Student: The target is a DUF861 domain-containing protein from Glutamicibacter: MTGFSSQPTSDELLELPITHHPINTAQRIEGQVPATTGFQQLSNLGEAEIGIWEMSPGAMQDIEADEYFAVLRGRGQLQILAEDGTVAQDFTLAAGTSLRLTAGMRTRWTVAETLRKIYFTL

The starting minibinder is: VKFLGLNTPYARLKARRHVRRLEELARAKRDGTLTEEHRRQVKALYEYYLALGDPYFMRFFRENFGDLPFIQ

Folding the sequences together gives this model.
């Protein structure tokens, strides 16, 4: 059960607790501390879902869906991998960072301070 | 749709978005409008779900994209 409204205040966006779960086996990166993640759906804009996602300090890898996000708080790094597994792009994550992810992008997330983003996904 | 091996609600949300995208790509394939970028998206999602071993996704790829060279 959530305390978020569909039109949350900035205090709610930044501060309301989100329950975390362990990442799945496919998301683990060998030799790195596994993170936990959580999310809270807020609203829809047409078929797009709007929500808040949060990741604890640690690392994970992922395959993305179509998404736009903006970081609300926290600190970390996001790497986008090329098909051969090399790093194609590397972004610092901090409040204000925003990016478009497309379906099929392979990513590595490394979080130093609990990271919270608002996302829009189709 | 229930995705075996996905142990978080967010992973299940993302999987549903992947299914939605894959359904669009399957339609494009049937219509003859699948692009090289579309094929790269199918390949990336296929490789991820193959490593995960999710039976729903493996069946989906086989049924809709089985003629593509990277699908087993």
């Amino acid at each position: 059960m959530t305390g978020f409204s569909s039109q949350p205040t900035s205090d709610e966006l930044l501060e309301l607790p989100i329950t975390h779960h362990p990442i799945n086996t496919a998301q683990r990166i060998e030799g790195q501390v596994p993170a936990t993640t959580g999310f809270q759906q807020l609203s829809n804009l047409g078929e797009a879902e709007i929500g808040i996602w949060e990741m604890s300090p640690g690392a994970m890898q992922d395959i993305e869906a179509d998404e736009y996000f903006a970081v609300l708080r926290g600190r970390g790094q996001l790497q986008i991998l090329a098909e051969d597994g090399t790093v194609a792009q590397d972004f610092t994550l901090a409040a204000g960072t925003s990016l478009r992810l497309t379906a099929g992008m392979r990513t590595r997330w490394t979080v130093a301070e609990t990271l919270r983003k608002i996302y829009f996904t189709l | 749709v229930k995705f075996l091996g996905l142990n978080t609600p967010y992973a299940r949300l993302k999987a549903r978005r992947h299914v939605r995208r894959l359904e669009e790509l399957a339609r494009a394939k049937r219509d003859g409008t699948l692009t090289e970028e579309h094929r790269r998206q199918v390949k990336a999602l296929y490789e991820y779900y193959l490593a995960l071993g999710d039976p729903y996704f493996m069946r989906f790829f086989r049924e809709n994209f089985g003629d593509l060279p990277f699908i087993q």

Where do they meet?

Tutor: The binder's first helix runs from target H21 and F39 to an acidic region around E49, D62 and E64. Its second helix lies against target I63, G104 and E83. All structures here are predictions, and the outcomes are computed from them, not measured.

Student: The first candidate has A to D at position 11 and E to P at position 36. What happens?

Tutor: Binder A11 only grazes target N24, and E36 has no lasting contact. The pair is computed to be favorable and is carried forward. D11 hydrogen-bonds to target N24, as binder Y48 now does too. P36 stays off the target, so D11 is the likelier contributor, though neither is tested alone.

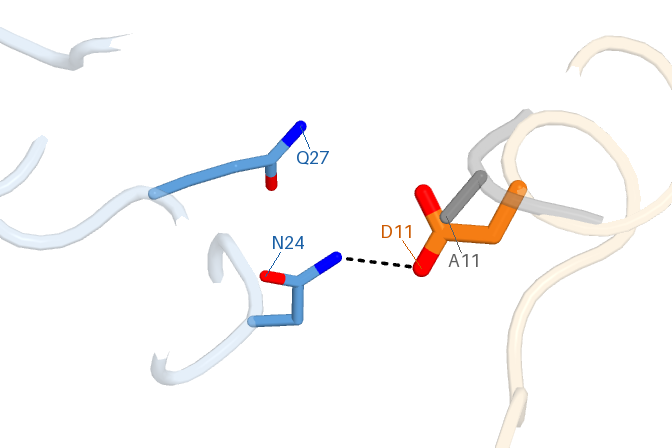
A to D at position 11 near target N24 and Q27, with the old side chain gray, the new orange and target residues blue. Here and below, any dashes link polar atoms that lie close in one sampled model; the text counts only contacts that most of the models share.

Student: What about L to N at position 45 with Y to D at position 48?

Tutor: Binder L45 rests on target I63 and G104, while Y48 touches N24, A26 and I63. Against the best design so far, this is predicted to diminish binding sharply. N45 hardly reaches the target, and D48 meets target I63 and R106 but loses N24 and A26. Small polar groups probably cover this nonpolar patch poorly.

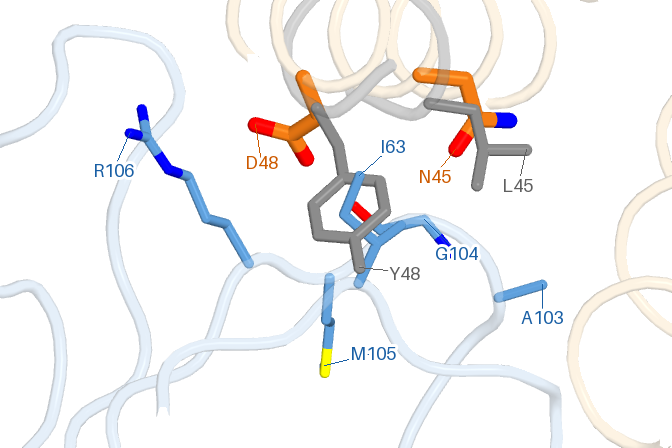
L to N at position 45 and Y to D at position 48 near target I63, G104 and R106, with the old binder overlaid on the new pose.

Student: And A to W at position 44 with Y to K at position 48?

Tutor: Binder A44 sits against target G104, and Y48 bridges N24, A26 and I63. These substitutions are predicted to destabilize the complex. W44 spreads over target I63, A82, E83 and R106, and K48 forms a salt bridge with D62. Those gains may not repay the loss of the tyrosine's contacts.

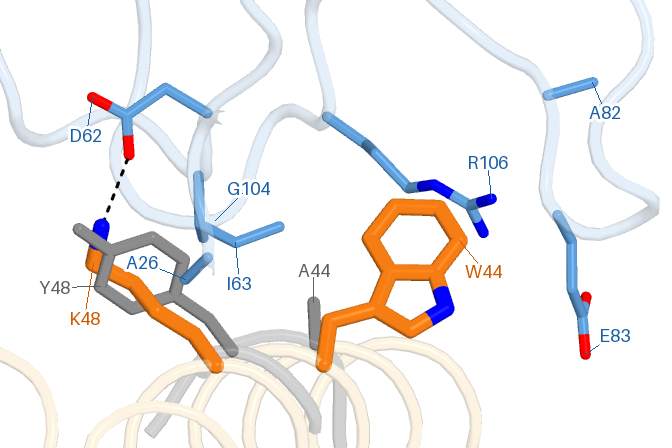
A to W at position 44 and Y to K at position 48 near target D62, I63, E83 and R106.

Student: Next comes T to I at position 8 with Y to S at position 48.

Tutor: Binder T8 touches target H21, and Y48 is as before. The result is computed to be strongly unfavorable. I8 loses contact, S48 hydrogen-bonds to the target G104 backbone, and the pose shifts, drawing binder Y10 off target W53 and Y119. The missing ring may have helped fix the pose.

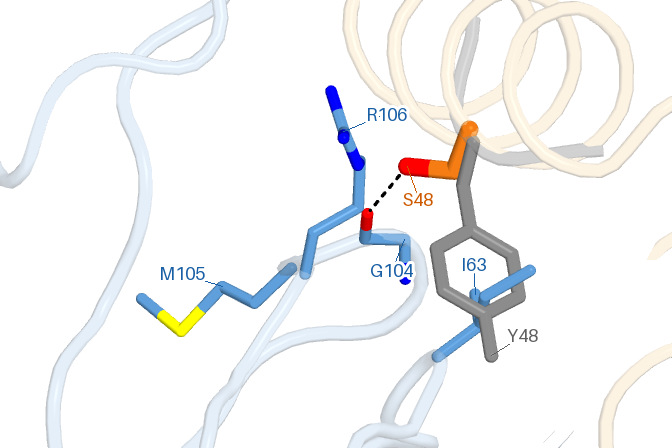
Y to S at position 48 near target I63, G104 and R106, with the old binder overlaid on the new pose.

Student: Suppose we take D to R at position 11 and R to E at position 40?

Tutor: Binder D11 bonds to target N24, and R40 lies against target E83. The two reversals are predicted to destabilize the complex greatly. R11 trades N24 for a salt bridge with target D62, while E40 puts negative charge beside E83. Repulsion and the lost hydrogen bond could both contribute.

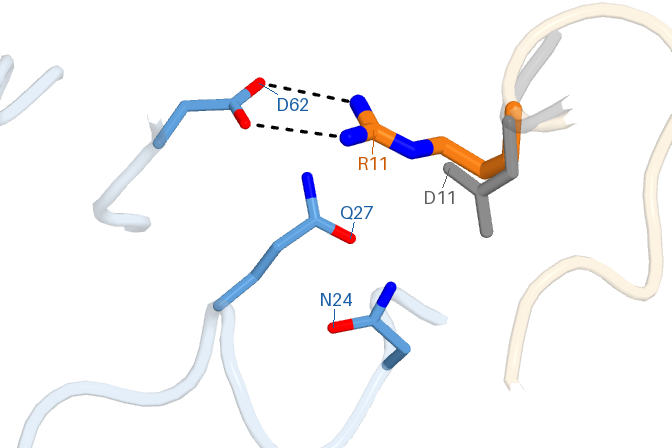
D to R at position 11 near target N24, Q27 and D62.

Student: How about Y to E at position 10 with L to F at position 45?

Tutor: Binder Y10 contacts target F39, W53 and Y119, and L45 contacts I63 and G104. This candidate is predicted to boost binding and becomes the best design so far. E10 hydrogen-bonds to target H21, T37 and W53 while still touching F39, and F45 extends to target A103. A carboxylate seems suited to those hydrogen-bond donors and a flat ring to the exposed surface at glycine, but their shares are not separated.

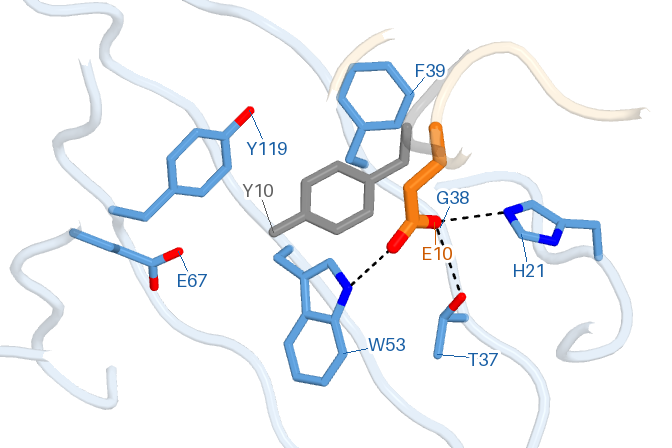
Y to E at position 10 near target H21, T37, F39 and W53.

Student: What of K to D at position 14 with Y to T at position 48?

Tutor: Binder K14 forms a salt bridge with target D62, and Y48 still spans N24, A26 and I63. Together they are computed to be highly unfavorable. D14 faces target D62 with like charge, T48 keeps only I63, and the pose moves. Repulsion probably compounds the lost packing.

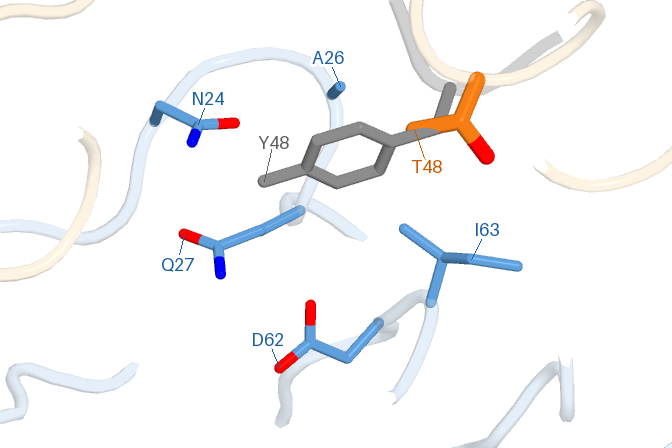
Y to T at position 48 near target N24, A26 and I63.

Student: Now P to L at position 9 and R to M at position 17?

Tutor: Binder P9 brushes target F39, while R17 pairs with target E49 and lies on A65 and T121. Predicted binding is essentially unchanged, so neither is adopted. L9 settles against F39, and M17 keeps the packing without the salt bridge. Either that bridge matters little or leucine compensates.

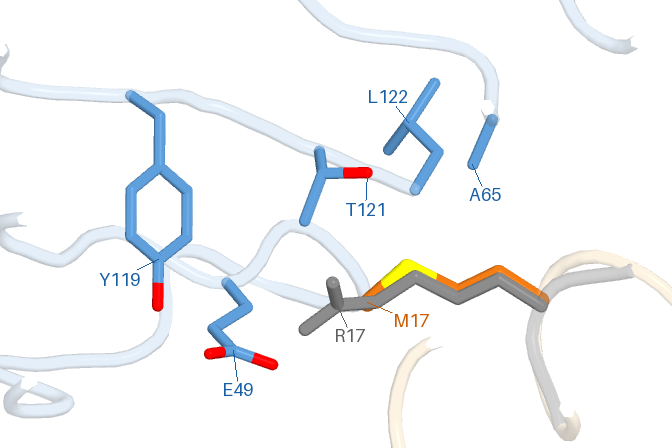
R to M at position 17 near target E49, A65 and T121.

Student: Then K to Q at position 43 with A to Q at position 44?

Tutor: Binder K43 pairs with target E83, and A44 touches target R106. The substitutions are predicted to diminish binding. Q44 still meets R106, but Q43 has no stable partner, so the lost charge pair is a plausible cause.

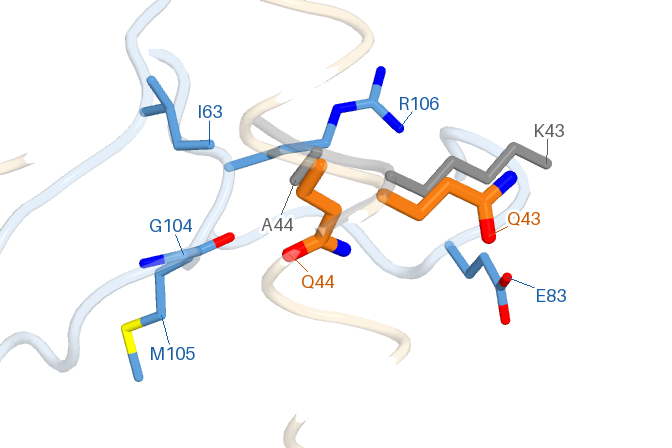
K to Q at position 43 and A to Q at position 44 near target E83 and R106.

Student: What does R to P at position 20 do alone?

Tutor: Binder R20 hydrogen-bonds to the backbone of target L122. Proline is computed to be unfavorable here. It makes no lasting contact, and binder E10 loses target H21. Lacking a backbone NH, proline may also disturb the first helix.

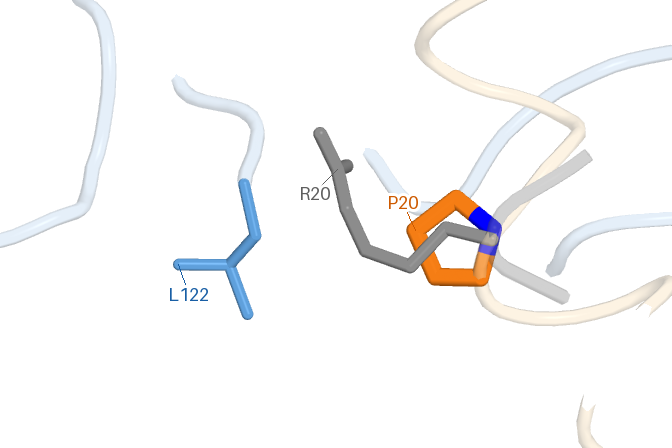
R to P at position 20 near target L122.

Student: And E to S at position 47 with L to A at position 52?

Tutor: Binder E47 forms a salt bridge with target R106, and L52 covers target N24 and A26. This is predicted to destabilize the complex. S47 loses its partner, A52 only skims A26, and binder Y48 loses its bond to N24. Both replacements appear too short.

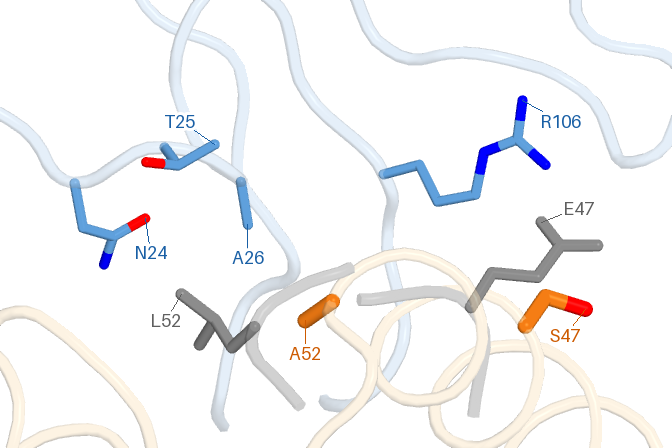
E to S at position 47 and L to A at position 52 near target N24, A26 and R106.

Student: Consider Y to W at position 48 with L to F at position 52.

Tutor: Both binder residues touch target N24 and A26, and Y48 also reaches I63. The pair is computed to be about neutral and is not kept. W48 lacks the N24 bond but keeps A26 and I63, adding target Q27, Q61, D62 and R106. F52 retains A26. Broader packing may offset the losses.

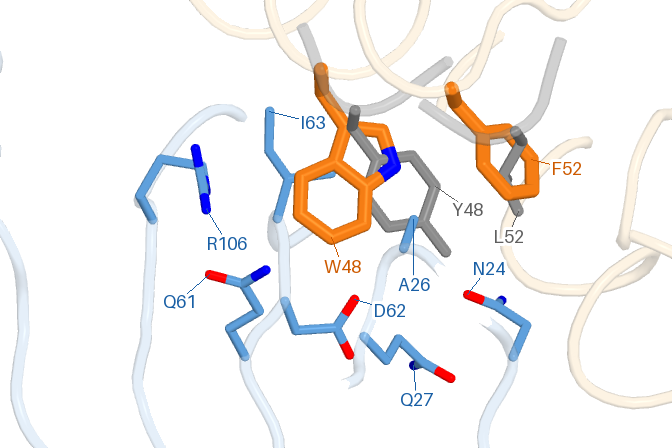
Y to W at position 48 and L to F at position 52 near target N24, A26, Q27 and I63.

Student: What about A to P at position 44 with L to W at position 52?

Tutor: Binder A44 meets target R106, and L52 meets N24 and A26. The prediction is that these diminish binding. Both keep those partners, and P44 adds target I63 and G104, but binder K43 loses its bridge to E83. Proline may distort the second helix.

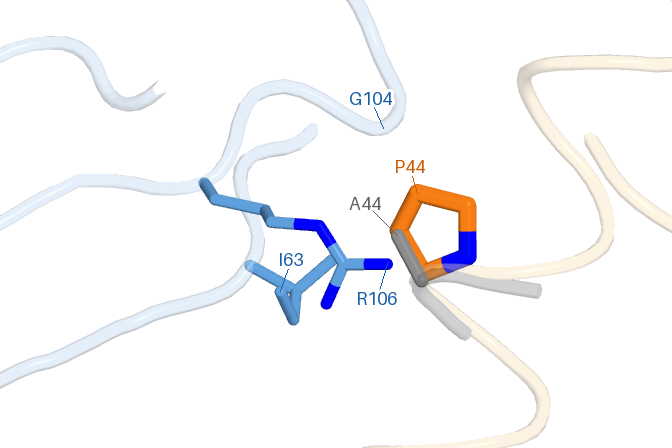
A to P at position 44 near target I63, G104 and R106.

Student: And A to I at position 51 by itself?

Tutor: Binder A51 touches target A26. Isoleucine is predicted to stabilize the complex, making this the best design so far. I51 covers target T25 as well, so the larger nonpolar side chain probably fills space that alanine leaves open.

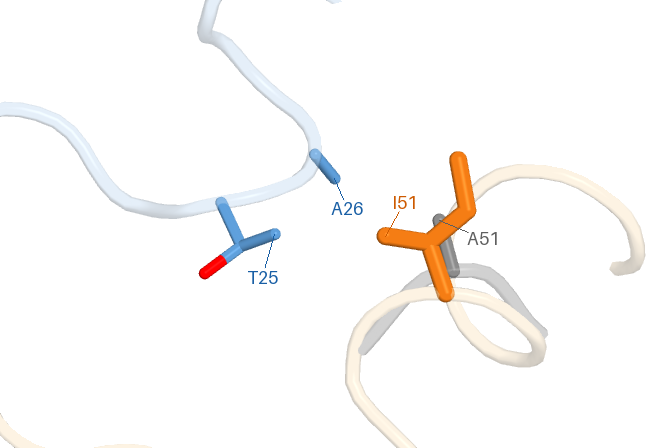
A to I at position 51 near target T25 and A26.

Student: Next is K to T at position 14 with I to Y at position 51.

Tutor: Binder K14 pairs with target D62, and I51 rests on T25 and A26. This candidate is predicted to diminish binding substantially. Y51 keeps those neighbors, but T14 makes no stable contact and binder E10 loses target H21. The missing salt bridge is a likely cause, though tyrosine could also fit poorly.

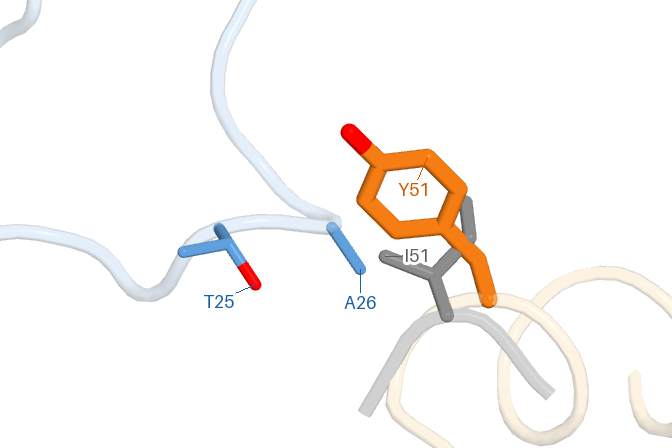
I to Y at position 51 near target T25 and A26.

Student: How do A to K at position 44 and Y to F at position 48 fare?

Tutor: Binder A44 now touches target I63 and R106, while Y48 bonds to N24 and lies on A26 and I63. They are computed to be unfavorable. K44 keeps only R106, itself positive, and F48 packs broadly but cannot bond to N24. Either could matter, although the tryptophan candidate tolerates losing that bond.

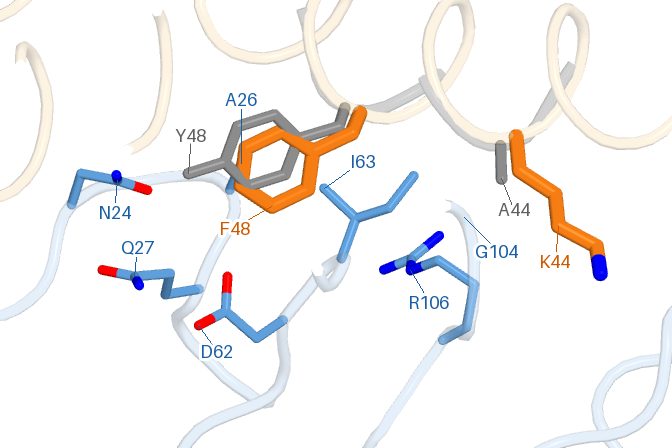
A to K at position 44 and Y to F at position 48 near target N24, I63 and R106.

Student: And E to Q at position 10 with Q to W at position 41?

Tutor: Binder E10 hydrogen-bonds to target H21, T37 and W53, and Q41 just grazes A103. The pair is predicted to destabilize the complex. W41 reaches target T102 and G104, but Q10 bonds only to T37. An amide probably serves these donors less well than a carboxylate.

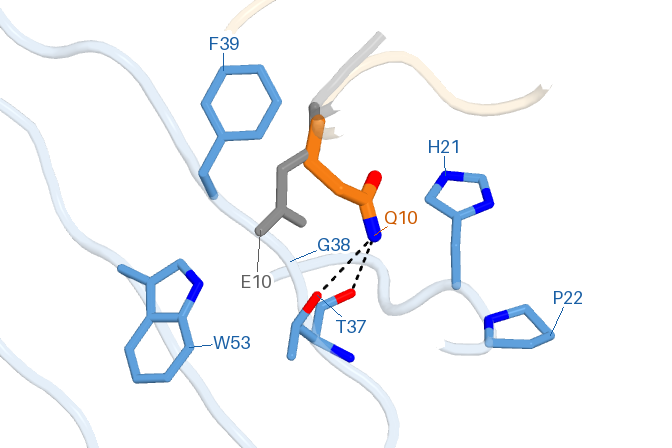
E to Q at position 10 near target H21, T37 and W53.

Student: What happens with F to R at position 45?

Tutor: Binder F45 covers target I63, A103 and G104. Arginine is computed to be very unfavorable. It makes only glancing contacts, even with target E64, and binder K43 loses E83. A flexible, charged chain seems a poor cover for this patch.

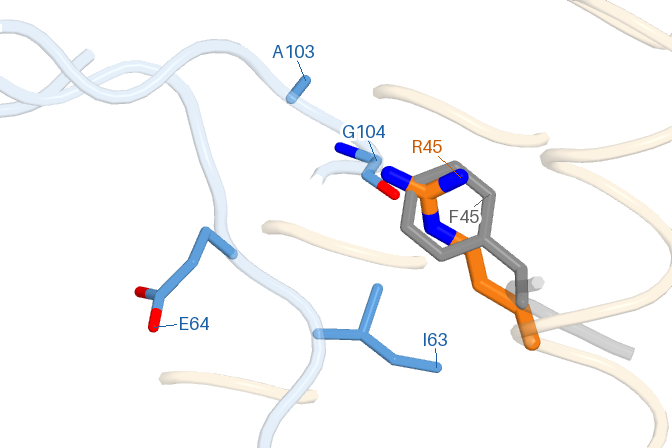
F to R at position 45 near target I63, E64, A103 and G104.

Student: And F to Y at position 45?

Tutor: Starting from the same phenylalanine contacts, tyrosine is predicted to diminish binding. Y45 hydrogen-bonds to the backbone of target E64 and G104 but loses A103, and binder H18 leaves target I63 and A65. Accommodating the hydroxyl may cost more packing than its bonds repay.

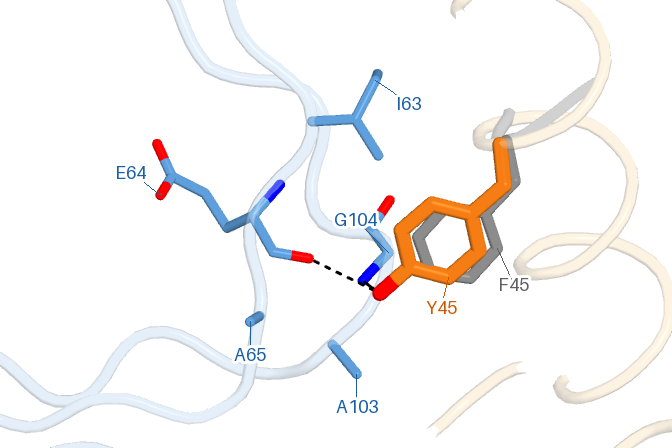
F to Y at position 45 near target I63, E64, A103 and G104.

Student: Which design is best overall?

Tutor: The one combining binder E10, D11, P36, F45 and I51. It is predicted to bind far better than the start, with a confidently modelled interface: VKFLGLNTPEDRLKARRHVRRLEELARAKRDGTLTPEHRRQVKAFYEYYLILGDPYFMRFFRENFGDLPFIQ

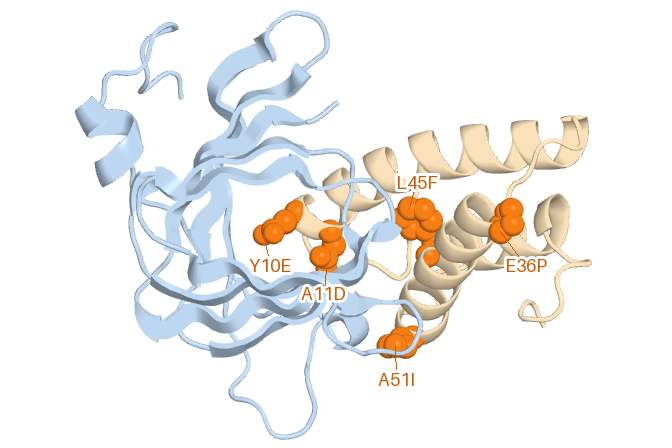
The final complex, with the target pale blue, the binder pale orange and side chains differing from the start as orange spheres.

Student: So what does this target want from a binder?

Tutor: On the first helix, the predictions favor glutamate at position 10 for target H21, T37 and W53, aspartate at 11 for N24, and lysine at 14 for D62. On the second, they favor phenylalanine at 45 over target I63, A103 and G104, tyrosine or perhaps tryptophan at 48, and isoleucine at 51 and leucine at 52 around A26. Binder 44 does best as alanine, with K43 and E47 pairing with target E83 and R106.

They disfavor acids facing target D62 or E83, proline at binder 20 or 44, polar groups at 45 and small residues at 48. Most of these lessons come from paired substitutions, so the clearest predictions concern positions 20, 45 and 51, which are tested alone.